Interviewer: Which surface does this minibinder cover on its target, microsomal glutathione S-transferase 3 from Agaricomycetes incertae sedis?

The target sequence is MHLVIPDNYTYVLLAASSYALLNAYQSRNVGKARKAAGIKYPQVYATKEEQEANPAAYAFNCAQRAHYNTLESSAGMYFGTLVTGLKYPLLAAGMGAAYFVGRIIFTEAYTRVGPHGRTKYGGFLGGTMPYLFALTTAWTTFQMLELKF

The binder starts as SKEAFRKFLIKLYEALKKALEFALKALKEAGKDPGAKILQRLYKIYIKGAEKAIELLKKGIDPEEADEEVEKLVKELLSQ

Predicted complex (target, then binder):
């Protein structure tokens, strides 16, 4: 089988690259929240007692959870974007852009409103997009197998 | 300020709507495949969710309340 890179694949790479920027943005937010809470490295999350006693520690946990929630999906987002883009470059780019903006909305809600104010719609979109890419990846790969026949 | 944050969210949801519309256009150009049509419907629902968020935020509705109404709309549309 010969893989051909479509003309618009640069947009796919831009979308995938945005996931690195998203990670940097969320890491910066965690760093700010950590400093505000006084939580020292290498502690990843404030303890239950710290969270209950200090609103800033609670905000730190929210920022860290938003960051790690996105990291948990990152492998699927990179792989799904790059593979789907081999056949559907503009679709992959559009899906990736929507994911990027949706995660910014999700993160801003967590860091400014707290987990009770977390955007359920933003969380839904960001949580489902990796699965949509899994489906489009499977579909793209299946079509490549059919072309051999 | 709360007003500044609400205006910032409006801009983010408008950007999200544009990205979703771009993806939907790409899905429509992919043709009539059954999988593409299922995804087109899902993206239309995503777009309606973003539109509702923009509408409510421009009316001055609190972001958390707007999000609850958007979730209700999206769940309703998914059940159809």
């Amino acid at each position: 089988m010969h893989l051909v890179i479509p003309d618009n694949y640069t947009y796919v790479l831009l979308a995938a690259s945005s996931y690195a920027l998203l990670n940097a943005y969320q890491s910066r937010n965690v760093g700010k929240a950590r400093k505000a809470a006084g939580i020292k490295y290498p502690q990843v999350y404030a303890t239950k007692e710290e969270q209950e006693a200090n609103p800033a520690a609670y905000a730190f946990n929210c920022a860290q959870r938003a960051h790690y929630n996105t990291l948990e999906s990152s492998a699927g987002m990179y792989f799904g974007t790059l593979v789907t883009g081999l056949k559907y470059p503009l679709l992959a780019a559009g899906m990736g852009a929507a994911y990027f903006v949706g995660r910014i909305i999700f993160t801003e809600a967590y860091t400014r409103v707290g987990p009770h104010g977390r955007t359920k719609y933003g969380g839904f979109l960001g949580g489902t997009m990796p699965y949509l890419f899994a489906l489009t990846t499977a579909w793209t790969t299946f079509q490549m197998l059919e072309l051999k026949f | 300020s709360k007003e500044a944050f609400r205006k910032f969210l409006i801009k983010l949801y408008e950007a999200l709507k544009k990205a979703l519309e771009f993806a939907l256009k790409a899905l429509k150009e992919a043709g009539k495949d059954p999988g593409a049509k299922i995804l087109q419907r899902l993206y239309k629902i995503y777009i309606k969710g973003a539109e509702k968020a923009i509408e409510l935020l421009k009316k001055g509705i609190d972001p958390e309340e707007a999000d609850e109404e958007v979730e209700k709309l999206v769940k309703e549309l998914l059940s159809q």

Designer: A mostly hydrophobic, helical face, with charged E108, R112 and K120 toward one end. The binder lays three helices against it. All structures and binding effects here are computed estimates, untested by experiment.

Interviewer: The first step changes the binder's F to A at position 22 and A to L at 26. Both contact target L90, with F22 also on G94 and A26 on L91. Would you expect a looser hold?

Designer: Yes, much looser, and the starting sequence remains the parent. No reliable pose emerges. Removing a ring and adding bulk nearby may both spoil the fit.

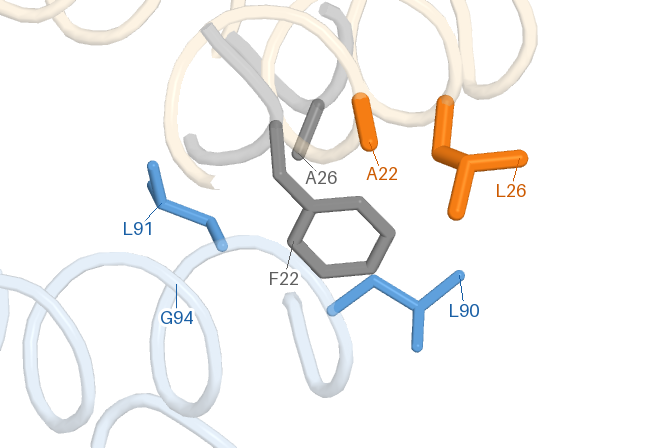
F22A and A26L beside target L90, L91 and G94, with old side chains gray, new ones orange and target residues blue. In every panel, a dashed line is a polar contact in that particular model; only those that persist from model to model count as bonds in the text.

Interviewer: Take L to A at position 12 and Y to M at 46. L12 meets target I104 and I105; Y46 meets F124, L125 and L132 and hydrogen-bonds to Y121 and T128. Would binding strengthen?

Designer: No, it is predicted to weaken. The binder shifts, A12 keeps only I105, and M46 finds no lasting partner. The combined loss of packing may explain it.

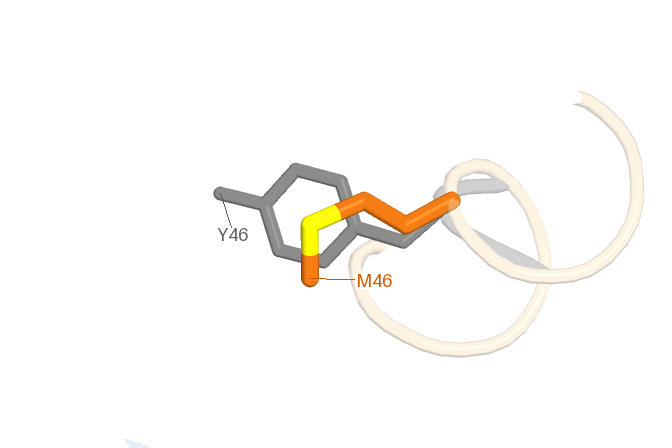
Y46M, with the old binder overlaid on the new pose and no target residue near enough to draw.

Interviewer: Next come L to V at position 16, which lies against target A98, V101, I105, Y121 and L125, and A to I at 36, which has no stable contact. Is that deleterious?

Designer: Yes, severely, by prediction, and the binder's placement becomes uncertain. Shorter valine may underfill a central site, though I36 could contribute.

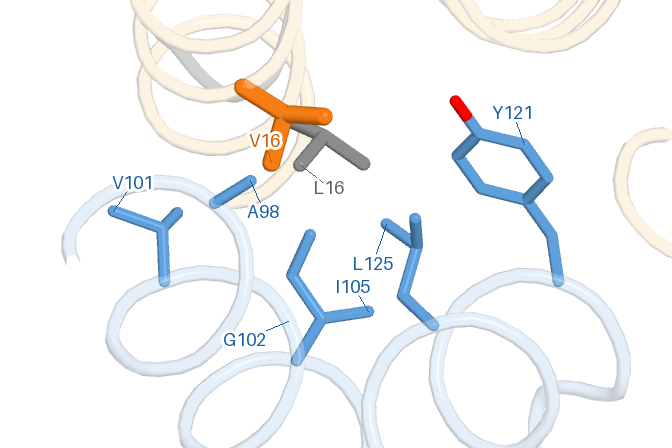
L16V among target A98, V101, I105, Y121 and L125.

Interviewer: Is F to W at position 5, with L to S at 39, likely to hurt? F5 rests on target E108 and R112, while L39 grazes L132 and T136.

Designer: No, it should help, and this becomes the parent sequence. W5 adds target A109 and V113, while S39 only brushes L132. The broader ring may be useful, but its effect isn't isolated.

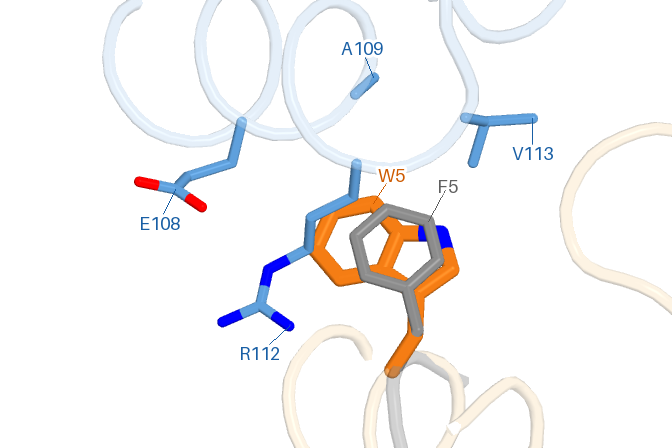
F5W beside target E108, A109, R112 and V113.

Interviewer: Would you expect F to Y at position 22 and L to Y at 42 to loosen the hold? F22 covers target L90 and G94, and L42 covers L132.

Designer: Yes, greatly. Y22 loses L90, and Y42 hardly reaches L132. These greasy patches may suit tyrosine's hydroxyl poorly.

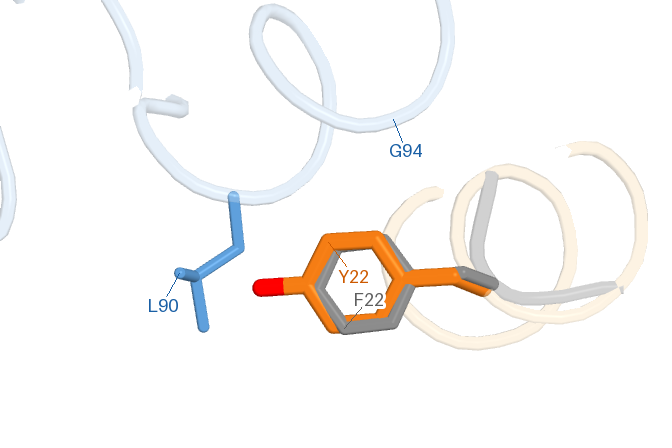
F22Y near target L90 and G94.

Interviewer: Suppose W returns to F at position 5, with L to P at 12, which sits on target I104 and I105. Would binding strengthen?

Designer: Yes, in the model, and both mutations carry forward. F5 gives up target V113, P12 keeps I105, and binder A15 gains V101. Proline usually strains a helix, and these contacts don't clearly explain the gain.

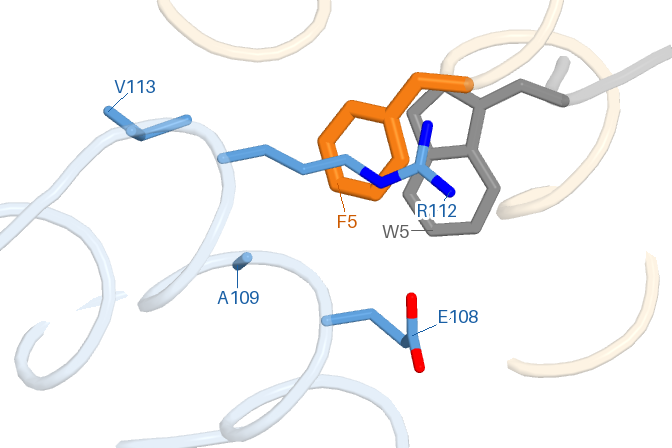
W5F beside target E108, A109, R112 and V113.

Interviewer: Are L to R at position 9 and D to T at 33 deleterious? The old residues just skim target I105 and W139, respectively.

Designer: Yes, the predicted loss is large, with no dependable pose. Arginine may be unwelcome near hydrophobic I105 and positive R112, or the binder's loop may need its aspartate.

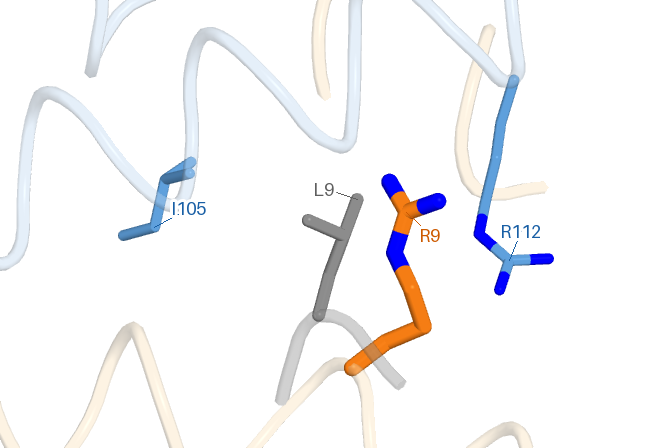
L9R near target I105 and R112.

Interviewer: Are F to Y at position 8 and S to L at 39 likely to hurt? F8 leans on target E108, and S39 has no consistent partner.

Designer: No, they should help greatly, giving a new parent sequence. Y8 keeps E108. The restored L39 now nestles against target L135, T136 and W139, and binder L27 and A30 also reach W139. That hydrophobic cluster is a plausible reason, though Y8 may share the credit.

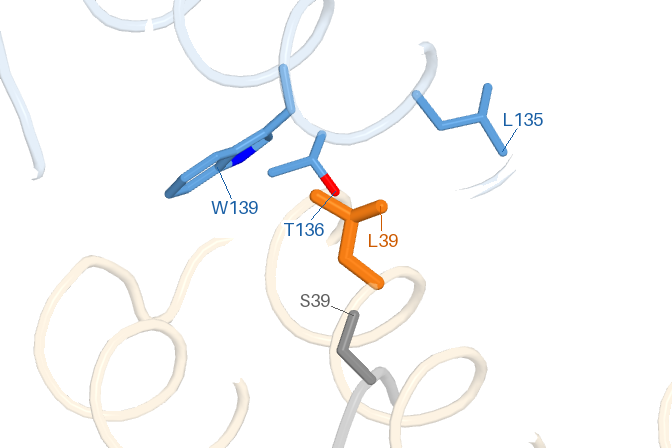
S39L against target L135, T136 and W139.

Interviewer: Would you expect E to H at position 64 and K to Y at 75 to loosen the hold? E64 touches target V113, and K75 brushes F124.

Designer: No, the predicted hold is about the same, so the parent stays. H64 moves to target R118 and Y75 settles on F124, apparently without net benefit.

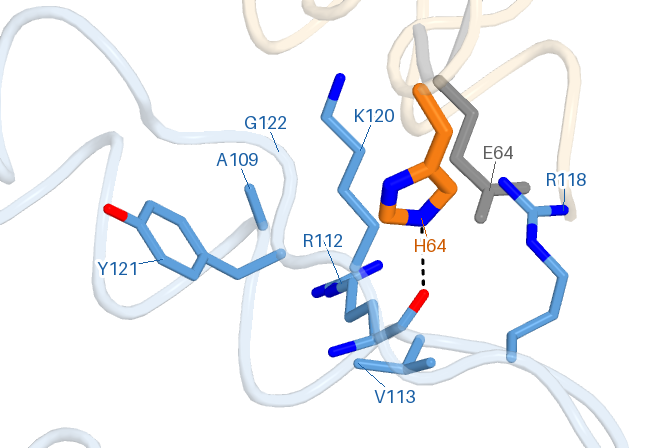
E64H near target R112, V113, R118 and K120.

Interviewer: With P to M at position 12, now on target I105, and E to Y at 68, at the fringe of K120, would binding strengthen?

Designer: No, it should stay about the same. M12 spans target V101, I104 and I105, and Y68 makes no lasting contact. Lost packing at binder F5 and Y46 may offset the gain.

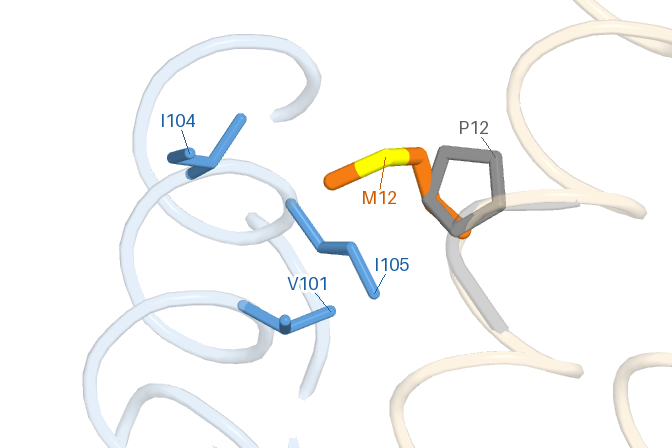
P12M beside target V101, I104 and I105.

Interviewer: Are Y to L at position 8 and E to A at 71 deleterious? Y8 contacts target E108; E71 forms a salt bridge with K120 and touches F124.

Designer: Yes, strongly so in the prediction. L8 moves to target R112, and binder L27 leaves W139. A71 still touches K120 but cannot pair with its charge, a likely cost.

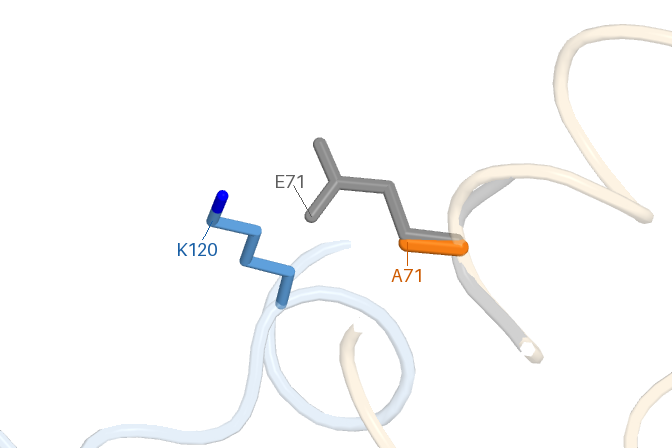
E71A near target K120, with the old binder overlaid on the new pose.

Interviewer: Is Y to K at position 46, with E to D at 68, likely to hurt? Y46 now lies across target L125, T128, M129 and L132, hydrogen-bonding to T128. E68 grazes K120.

Designer: Yes, it likely hurts badly. K46 hydrogen-bonds to target T128 and the F124 backbone but loses M129 and L132, while D68 has no regular partner. A charge probably fits poorly in this hydrophobic patch.

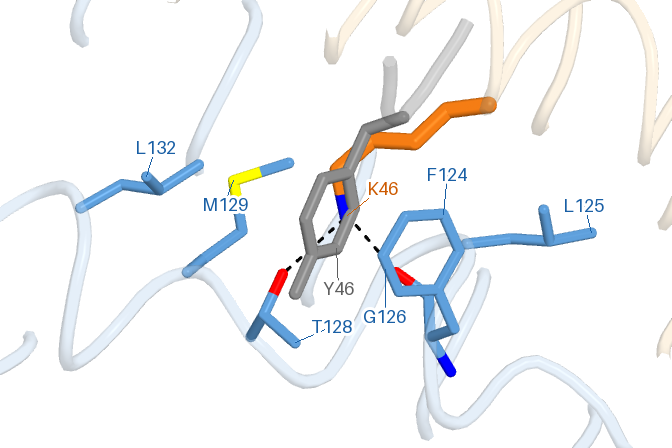
Y46K among target F124, L125, T128, M129 and L132.

Interviewer: Would you expect Y to M at that same position 46, with D to I at 67, to loosen the hold? D67 hydrogen-bonds to the target backbone at G123 and F124.

Designer: No, the modelled hold barely changes. M46 lies on target F124, T128 and M129, while I67 just reaches A109. Methionine seems workable in this pose, so its earlier showing probably depended on context.

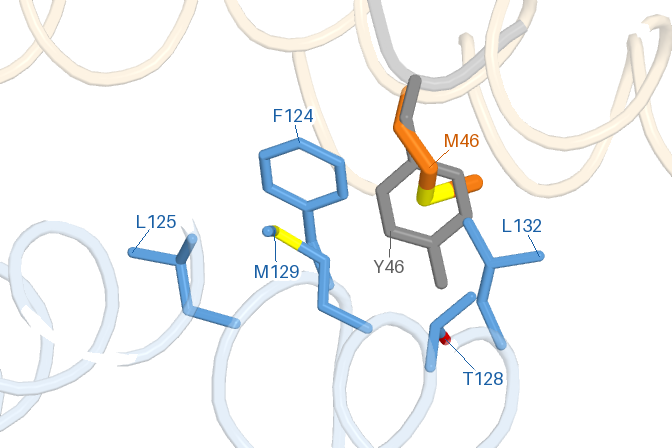
Y46M among target F124, L125, T128, M129 and L132.

Interviewer: With Y to K at position 8, against target E108, and E to Q at 68, just touching K120, would binding strengthen?

Designer: No, predicted binding is similar. K8 forms a salt bridge with E108 but approaches positive R112, so the effects may cancel. Q68 merely skims target R118.

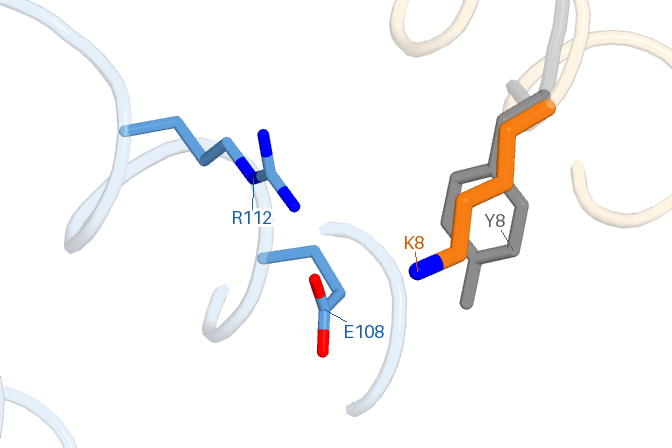
Y8K near target E108 and R112.

Interviewer: Are A to V at position 30 and G to W at 49 deleterious? A30 meets target Y88 and W139, and G49 lightly touches L125.

Designer: Yes, the computed penalty is large. V30 keeps its partners and W49 reaches target Y121, F124 and L125, but binder D33 loses a hydrogen bond to W139, and L16 loses M129. The bulk may disturb the seating.

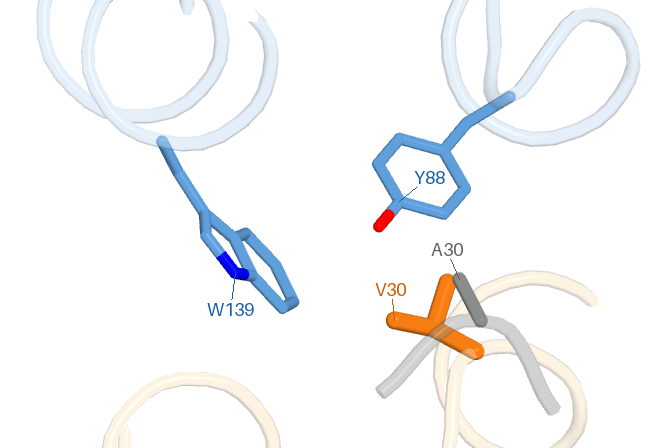
A30V beside target Y88 and W139.

Interviewer: Is Y to L at position 13, with E to A at 71, likely to hurt? Y13 rests on target I105, and E71 pairs with K120.

Designer: Yes, it likely hurts greatly, and no convincing pose remains. The repeated loss points toward the salt bridge, although A71 never appears alone.

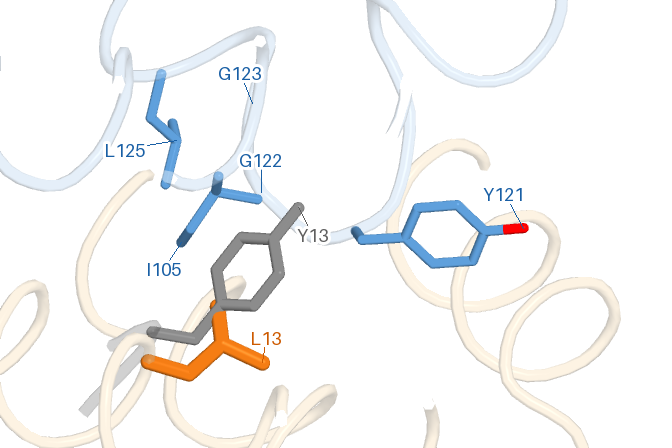
Y13L near target I105, Y121 and L125.

Interviewer: Would you expect A to G at position 26 and K to Q at 75 to loosen the hold? A26 contacts target L90 and L91, and K75 skims F124.

Designer: No, the expected hold is essentially unchanged. G26 and Q75 touch those same partners faintly. Position 26 may simply need to stay small.

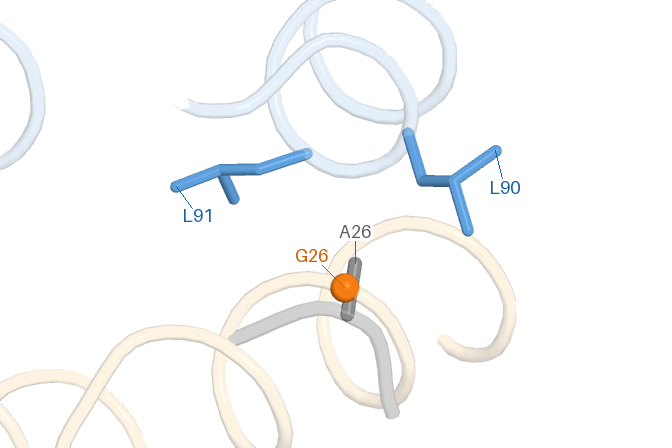
A26G beside target L90 and L91.

Interviewer: With S to Y at position 1, which has no settled contact, and A to L at 50, which grazes target L125, would binding strengthen?

Designer: No, it is predicted to weaken sharply. Y1 stays free, L50 presses on L125, and binder D67 loses its hydrogen bond to target G123. Crowding is possible, but the contacts explain little.

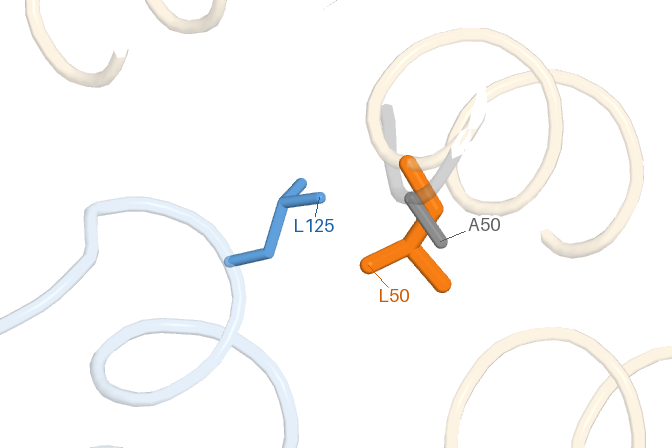
A50L next to target L125.

Interviewer: Which design comes out best?

Designer: The parent sequence from step eight, with a confidently modelled interface and predicted binding far better than the start. Positions 5 and 39 have reverted, leaving F to Y at position 8 and L to P at 12.

Its sequence is SKEAFRKYLIKPYEALKKALEFALKALKEAGKDPGAKILQRLYKIYIKGAEKAIELLKKGIDPEEADEEVEKLVKELLSQ

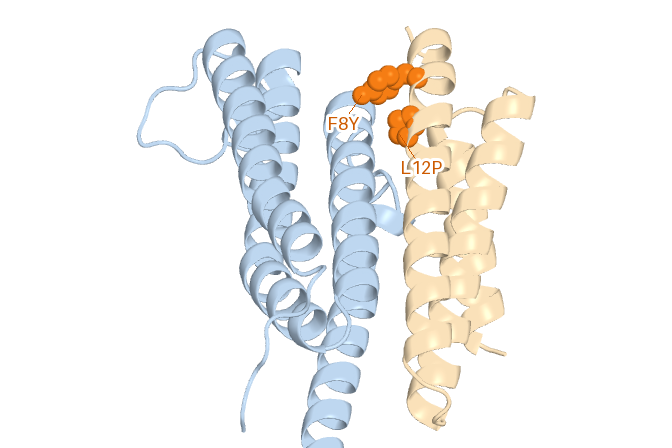
The final complex, with the target pale blue, the binder pale orange and side chains that differ from the start as orange spheres.

Interviewer: What does this target want from a binder?

Designer: The predictions favor a hydrophobic center: binder L16 on target A98, I105, L125 and M129, F22 on L90 and G94, L42 on L132, and L27 and L39 against W139. Position 46 suits tyrosine, or methionine in some settings. Toward the charged end, they favor aromatics at binder positions 5 and 13 and E71 paired with target K120. Positions 8, 12, 64, 68 and 75 accept some variety.

They argue against bulk at binder positions 26, 30, 49 and 50, positive charge at 9 or 46, and shrinking L16 or F22. Because the mutations come in pairs, each preference remains an inference.